# A minibinder against an archaeal CopG/Arc/MetJ regulator

We start with a 68-residue minibinder set against its target, an archaeal transcriptional regulator of the CopG/Arc/MetJ family.

Here is the target: MSRTTATIPDDLTDLMEGAVDAGVFENKSDAIRHVLREYFEEHPNERVAAAIALYERGDVTLGTAARLADCNRFEMRDRLREEGVELRLGPEDMADARDEIETARNLE

And here is the starting design: SYDREFEIDIESKELFLRARDALAREFAEVPEPPYEAASDDKGRYAVVLDTDSPYALRAFEIVREILQ

Modelled complex:
């Protein structure tokens, strides 16, 4: 759960408040969540584009990016490669992977 | 900072299923298992380890033993 702020034109604010008063939404926050959810459900290409941007920034793991894009990790991996984004999958060698896990735990 | 997950690609469906089943048995009582078993309909398989988990090394050793 996070907070964000936005400046919204008066006519849209009036519509949102009217919709809440009419019982279309429970409150303003419910209205905003509903509209955002519907947008990404109806716009899969924009959903994937957003997930790619988050992954490229380092904000999310591949697994999280795939969930945000509503696809499996292999499909997300394919799409990231098509976009030229470098994947962060960890070491390819099992011996190196063990050493990195032990190093990370000991530093914490 | 880097990702806190390691992806172990597994080419063999049979080895993947054995790794998945062994991990499920070992961590059946763990609320946050240290792994995710992933597959698709194109014959791609992977075990993904959560390196932040206190169980990560144990999960890794299970997979390593099956794959050797």
């Amino acid at each position: 759960m996070s907070r964000t702020t936005a400046t919204i034109p008066d006519d849209l604010t009036d519509l949102m408040e009217g919709a809440v008063d009419a019982g279309v939404f429970e409150n303003k926050s419910d209205a905003i969540r509903h509209v955002l959810r519907e947008y990404f459900e109806e716009h899969p290409n924009e959903r994937v584009a957003a997930a790619i941007a988050l992954y490229e920034r380092g904000d999310v793991t591949l697994g999280t990016a795939a969930r945000l894009a509503d696809c499996n990790r292999f499909e997300m991996r394919d799409r990231l490669r098509e976009e030229g984004v470098e994947l962060r999958l960890g070491p390819e060698d099992m011996a190196d992977a063990r050493d990195e896990i032990e190093t990370a735990r000991n530093l914490e | 900072s880097y990702d806190r997950e390691f992806e172990i690609d597994i080419e063999s469906k049979e080895l993947f299923l054995r790794a998945r089943d062994a991990l499920a048995r070992e961590f059946a009582e763990v609320p946050e298992p240290p792994y995710e078993a992933a597959s698709d309909d194109k014959g791609r398989y992977a075990v993904v380890l959560d390196t932040d988990s206190p169980y990560a090394l144990r999960a890794f050793e299970i997979v390593r033993e099956i794959l050797q």

The binder presents three strands and a helix. Strand 1 runs beside the target's loop from Arg88 to Pro91, strands 2 and 3 cover the target's Arg73 and Phe74, and helix 2 rests on the target helix carrying Met94, Ala97, Arg98 and Ile101.

Every structure and outcome here is computed, and none has been checked by experiment. Each candidate makes one or two swaps in the running best and is compared with it.

## Strand 1 and the sheet beside it

We begin with F6Y. The binder's Phe6, on strand 1, lies against the target's Gly90, Pro91, Ala97 and Ile101. Here is the call for F6Y: predicted binding is about flat. Tyrosine hydrogen-bonds to the Pro91 backbone and still touches Ala97, but the binder's Glu7 loses its backbone bond to the target's Leu89. Gain and loss may cancel, and we keep the starting design.

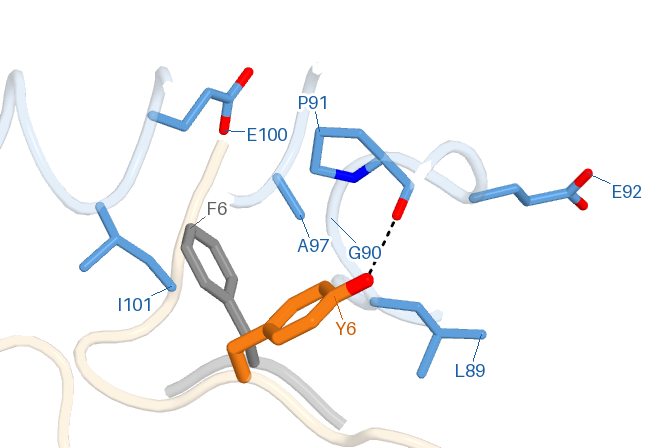
F6Y is shown near the target's Pro91, Ala97 and Ile101, with the old side chain gray, the new one orange and target residues blue. Only one of the repeated predictions is pictured each time, with dashes for its possible hydrogen bonds; the text counts only contacts that most of the models share.

Next we pair R4L with V48E. The binder's Arg4, in the opening loop, has no consistent partner, while Val48 on strand 3 leans on the target's Arg73. This variant gives a large loss in predicted affinity. No reliable placement emerges, so there are no new contacts to read. Glutamate might seem to suit an arginine, but it may be too confined here; either swap could be responsible.

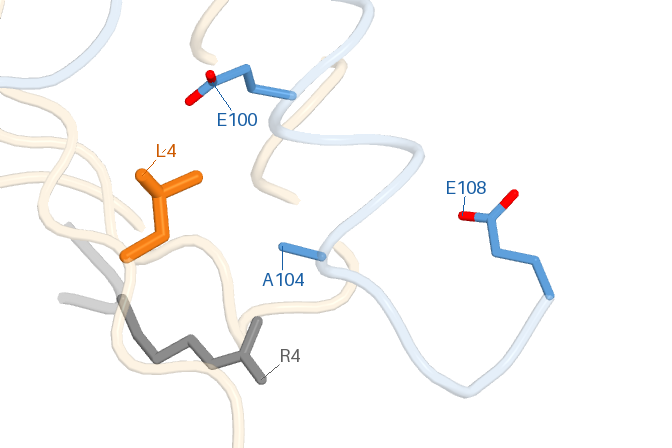
R4L is shown with the target's Glu100, Ala104 and Glu108.

## Helix 2 and strand 3

Now take D50Y with E61D. The binder's Asp50, on strand 3, makes no lasting target contact, and Glu61 on helix 2 forms a salt bridge with the target's Arg98. The likely effect is that predicted binding gets stronger, and both swaps enter the running best.

Tyr50 stays clear of the target, and the shorter Asp61 keeps the bridge. Elsewhere, the binder's Arg4 pairs with the target's Glu100 and Glu5 bonds to the Leu62 backbone, while the binder's Asp3 gives up Arg88. A small reseating may explain the gain, but we cannot credit either swap alone.

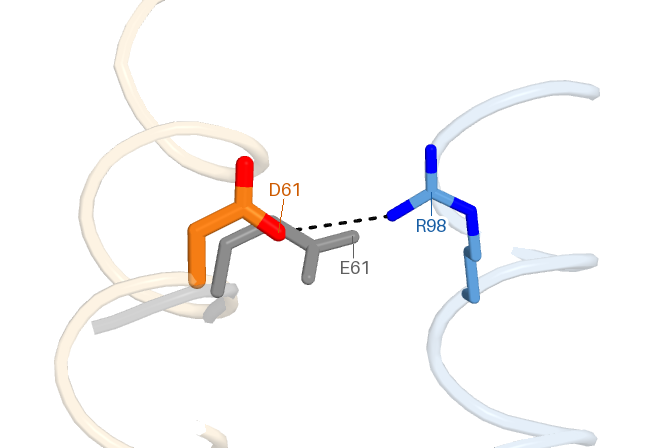
E61D is shown with the target's Arg98.

The next candidate combines A46V and F60E. The binder's Ala46, on strand 3, touches the target's Phe74; Phe60, on helix 2, covers Met94, Ala97, Arg98 and Ile101. With these swaps, the modelled hold on the target loosens sharply, and the binder finds no dependable position. A charge on that largely greasy patch is probably costly, though valine could also crowd Phe74.

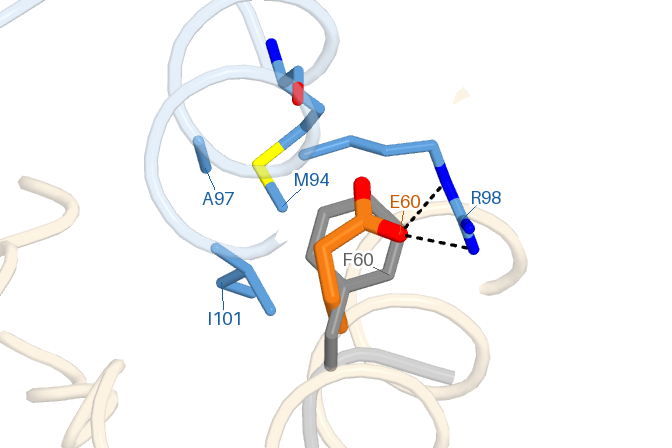
F60E is shown with the target's Met94, Ala97, Arg98 and Ile101.

## The patch around the target's Pro91

We try F6Y again in the updated binder, where Phe6 contacts the target's Pro91, Asp93, Met94 and Ala97. In the prediction, this variant behaves as a binder equivalent to the running best. Tyrosine again bonds to the Pro91 backbone, but the binder's Thr51 loses its hydrogen bond to Glu100. It looks like another even trade, and Phe6 stays.

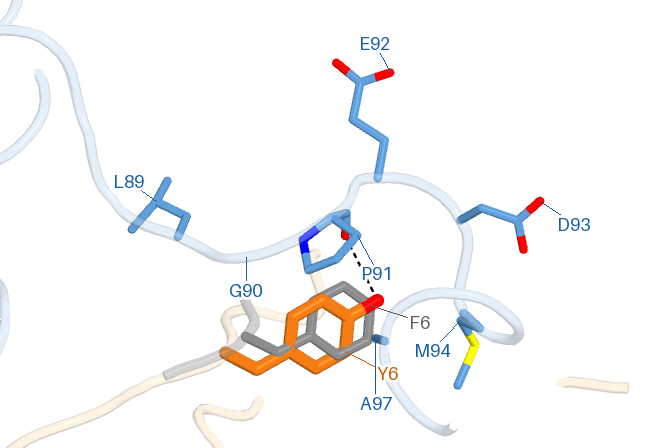
F6Y is shown beside the target's stretch from Leu89 to Met94, and Ala97.

Now F6M comes with P54A. The binder's Phe6 sits on that same patch, and Pro54, in the loop before helix 2, only grazes the target's Arg105. The call here is that predicted binding is roughly level. Methionine still covers Pro91 and Ala97, and alanine brushes Arg105 as proline did. A flexible nonpolar chain can apparently stand in for the ring, but neither swap is kept.

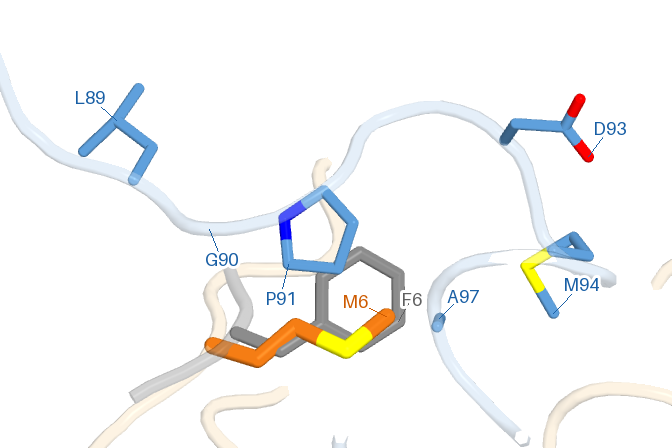
F6M is shown with target residues including Pro91, Met94 and Ala97.

Consider F6E with A46Q, replacing the binder's ring at Pro91 and its small side chain against the target's Phe74. This pair brings a steep loss in predicted affinity, with no trustworthy pose. Glutamate would put a charge on a nonpolar patch near the target's acidic Asp93, and glutamine needs much more room than alanine. Both are plausible causes.

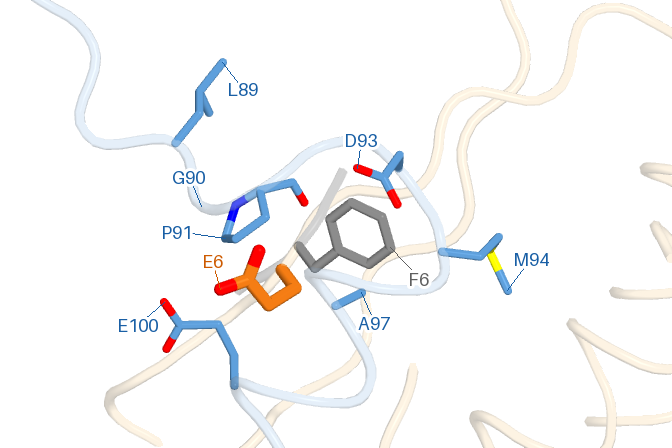
F6E is shown with target residues including Pro91, Asp93, Ala97 and Glu100.

Then we have F6K with V48L, changing the binder's Phe6 at Pro91 and Val48 at the target's Arg73. The expected effect is that binding gets much weaker. Again the model cannot settle on a complex. Position 6 may dislike charge of either sign, but each charged version comes with a second swap, and here leucine could be crowding Arg73.

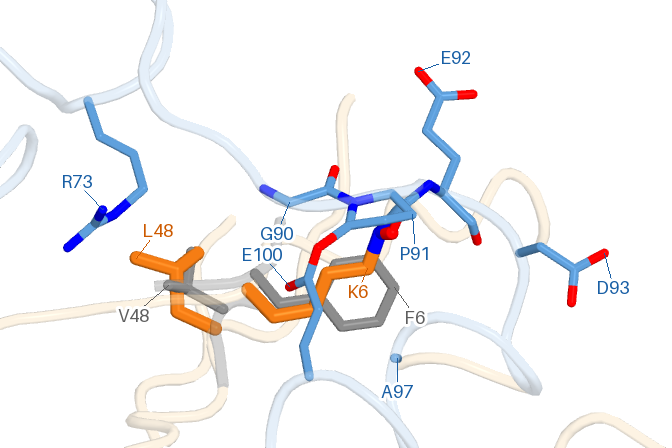
F6K and V48L are shown with target residues including Arg73, Pro91 and Ala97.

## The target's Phe74 and Met94

R44G comes alone. The binder's Arg44, on strand 3, lies against the target's Phe74 and bridges to Asp78, though it is also near the like-charged Arg77. With R44G, the predicted hold loosens greatly. Glycine scarcely reaches Phe74, the bridge is gone, and the binder's Ser39 loses its backbone bond to Asn72. Arginine's packing and pairing seem to outweigh any repulsion, and glycine may also make the strand floppier.

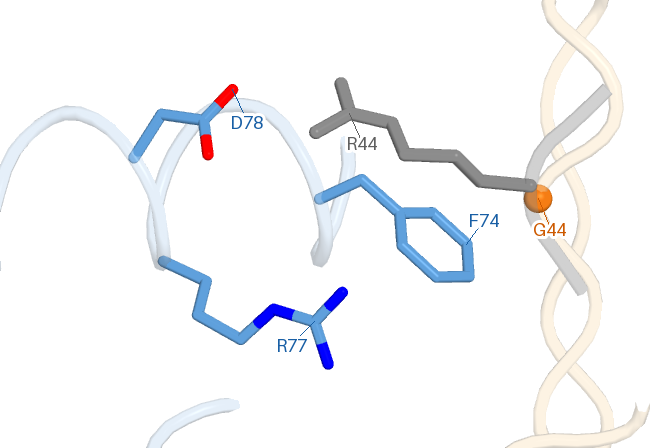
R44G is shown with the target's Phe74, Arg77 and Asp78.

We turn to I8E, where the binder's Ile8 on strand 1 rests on the target's Met94. This variant behaves, in the model, as a compromised binder. Glutamate still touches Met94, but the binder's Glu5 and Glu7 lose their bonds to the backbones of Leu62 and Leu89. A charge is a poor partner for methionine and probably unsettles the strand.

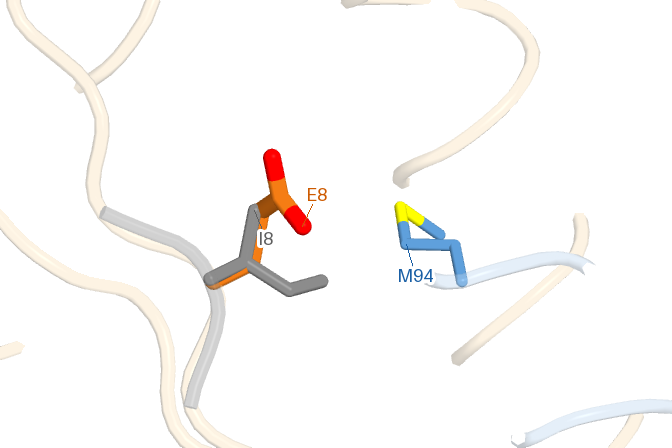
I8E is shown with the target's Met94.

## Around the target's Arg73

Next are E5T and S39L. The binder's Glu5, on strand 1, touches the target's Thr61, bonds to the Leu62 backbone and pairs with Arg73. Ser39, on strand 2, makes a backbone hydrogen bond with Asn72. Our call is that predicted binding is far down. Threonine only skims Leu89, leucine only skims Phe74, and the binder's Glu7 lets go of Leu89. Losing the glutamate's anchoring is a likely cause, though S39L may contribute.

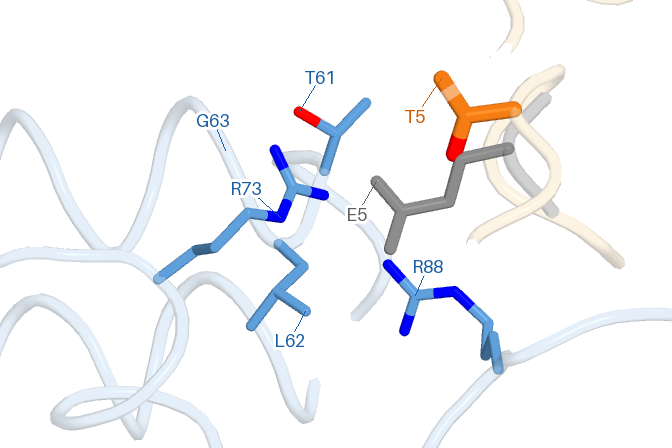
E5T is shown with the target's Thr61, Leu62, Gly63, Arg73 and Arg88.

Now we combine E7Y and R44E. The binder's Glu7 bridges to the target's Arg73 and Arg77 and bonds backbone to backbone with Leu89; Arg44 meets Phe74 and Asp78. The result is a heavy loss in predicted affinity, and no credible docking remains. Tyrosine cannot make those salt bridges, and glutamate at position 44 would face the acidic Asp78, so either could do the damage.

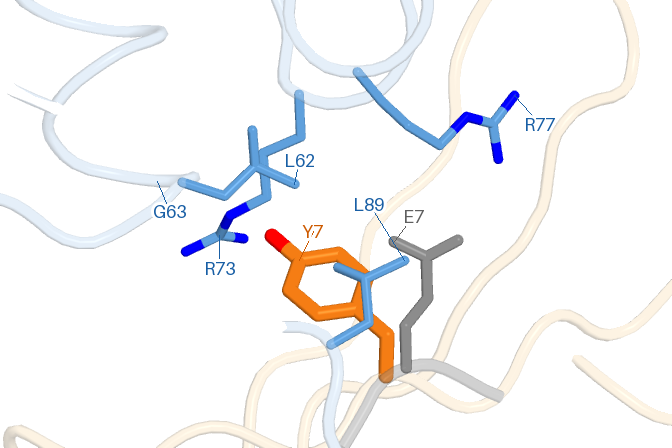
E7Y is shown with target residues including Arg73, Arg77 and Leu89.

## The rim near the target's Thr61 and Gly63

The next swap is D3K, in the binder's opening loop, where Asp3 now just brushes the target's Thr61. Its likely effect in the model is that binding gets stronger, and Lys3 joins the running best.

Lysine makes only glancing contact with the target's Asp59 and Thr61, while the binder's Glu5 gains packing on Leu62 and Thr51 loses its bond to Glu100. Replacing a negative charge with a positive one near Asp59 may help, although no salt bridge appears.

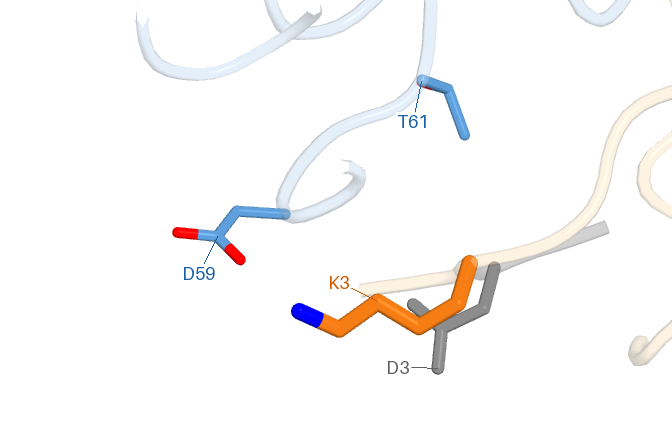
D3K is shown with the target's Asp59 and Thr61.

On strand 2 we try E36V. The binder's Glu36 hardly touches the target's Gly63. With E36V, the predicted hold is essentially unchanged. Valine finds no regular partner; the binder's Glu5 gains a bond to the Gly63 backbone, while Ser39 loses its bond to Asn72. This position seems peripheral, and we keep Glu36.

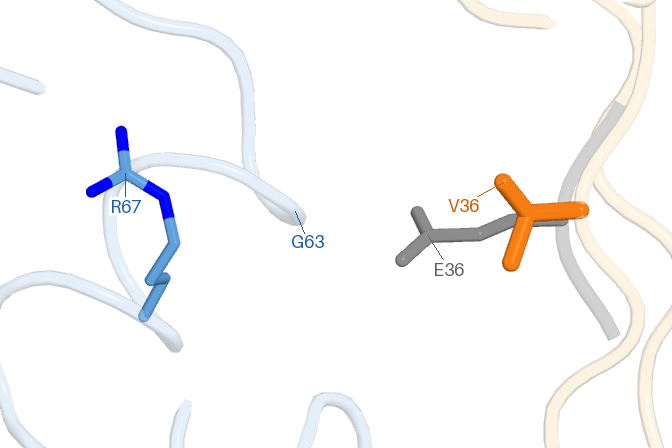
E36V is shown with the target's Gly63 and Arg67.

Now E5T is paired with T51F. The binder's Glu5 engages the target's Thr61, Leu62 and Arg73, and Thr51, in the loop after strand 3, touches Ile101. This variant is predicted to behave as a badly compromised binder. Phenylalanine spreads over Pro91, Ala97, Glu100 and Ile101, but Thr5 merely grazes the loop from Arg88 to Pro91. The added packing apparently cannot replace the glutamate, or is itself disruptive.

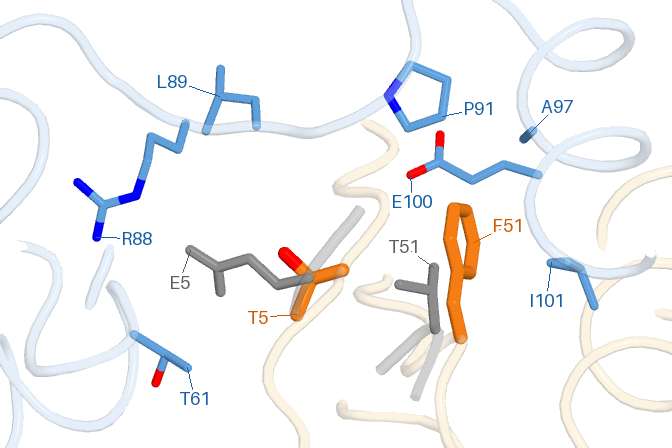
E5T and T51F are shown with target residues including Thr61, Arg88, Pro91 and Ile101.

E5N changes only the binder's Glu5, with its bond to the target's Leu62 backbone and its bridge to Arg73. The call for E5N is that predicted binding drops steeply. No convincing pose is found. Asparagine can hydrogen-bond, but it is shorter and neutral, which suggests that polarity alone is insufficient.

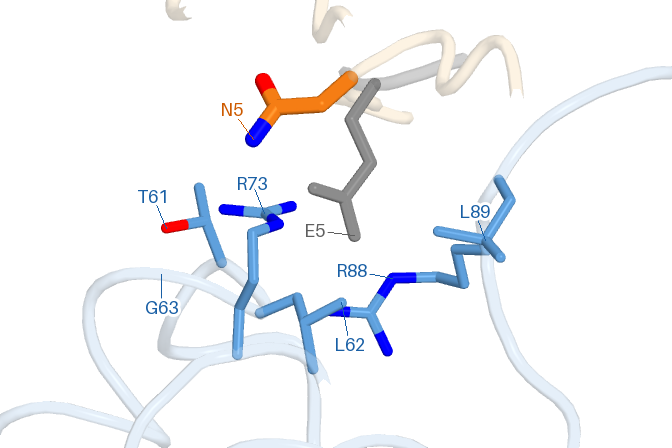
E5N is shown with target residues including Thr61, Leu62 and Arg73.

E5S puts serine in that same spot by the target's Thr61, Leu62 and Arg73. This variant shows a large loss in predicted affinity, and its placement is uncertain too. Threonine, asparagine and serine all lack glutamate's reach and charge, so the site probably needs one or both.

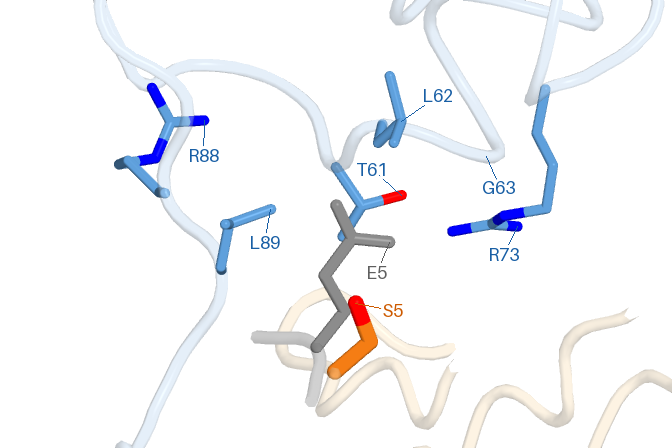
E5S is shown with target residues including Leu62, Gly63 and Arg73.

## Both sides of the target's Met94

Here F6Y comes with F60L. The binder's Phe6 contacts the target's Gly90, Pro91, Met94 and Ala97, while Phe60 rests on Met94 and Arg98. The likely effect is that computed binding gets stronger, so both swaps are carried forward.

Tyrosine now bonds to the Met94 backbone, and leucine touches Ala97 as well as Met94 and Arg98. The binder's Glu5 adds a bond to the Gly63 backbone, and Thr51 regains Glu100. Since F6Y alone makes little difference in earlier backgrounds, the smaller leucine may let tyrosine settle differently, but F60L is never tested alone.

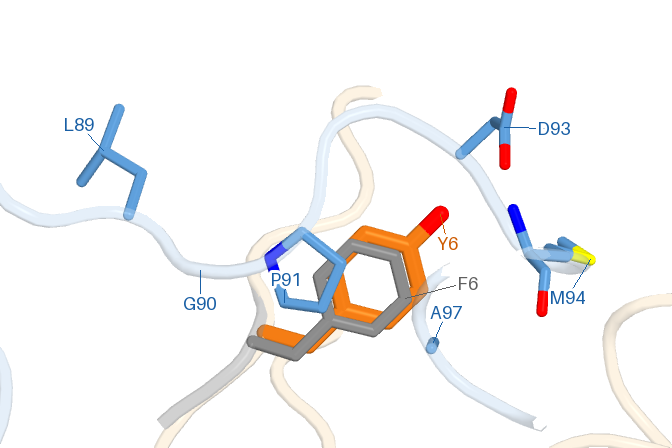
F6Y is shown with target residues including Pro91, Asp93, Met94 and Ala97.

## The interface as a whole

That candidate is the best overall, carrying D3K, F6Y, D50Y, F60L and E61D. Its interface is modelled with confidence, and it is predicted to bind far better than the starting design.

Its sequence is: SYKREYEIDIESKELFLRARDALAREFAEVPEPPYEAASDDKGRYAVVLYTDSPYALRALDIVREILQ

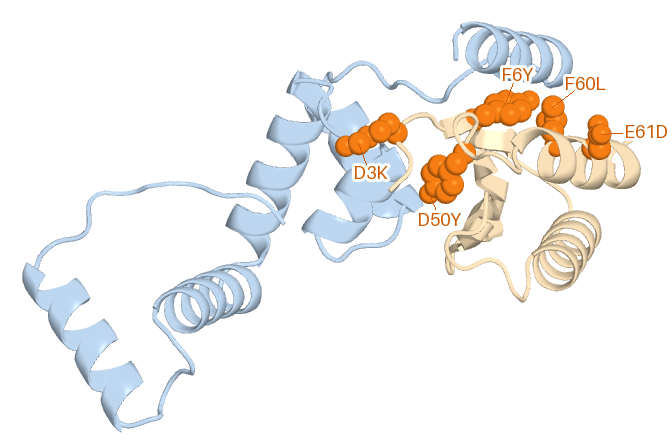
The whole final complex is shown with the target pale blue, the binder pale orange and the side chains that differ from the start as orange spheres.

So what does this target want? The predictions favor acidic side chains on strand 1 facing its arginines. The clearest case is the binder's Glu5 at Arg73, where shorter neutral residues should be avoided. Glu7 and Asp9 extend that pairing to Arg77, and Glu7 also ties the strand to the Leu89 backbone, though neither is tested alone.

Around the target's Pro91, Met94 and Ala97, the predictions favor uncharged packing: a ring or methionine at binder position 6, isoleucine at 8, and a hydrophobic residue at 60, with Tyr6 and Leu60 the best pairing seen. Charges are best avoided at these positions, while an acid at 61 suits the neighboring Arg98.

At the target's Phe74 and Asp78, they favor the binder's long, basic Arg44. Ala46 and Val48 are safest left small and nonpolar, although the evidence comes only from paired swaps. At the rim, they favor lysine over aspartate at binder position 3, and leave some freedom at 36 and 54.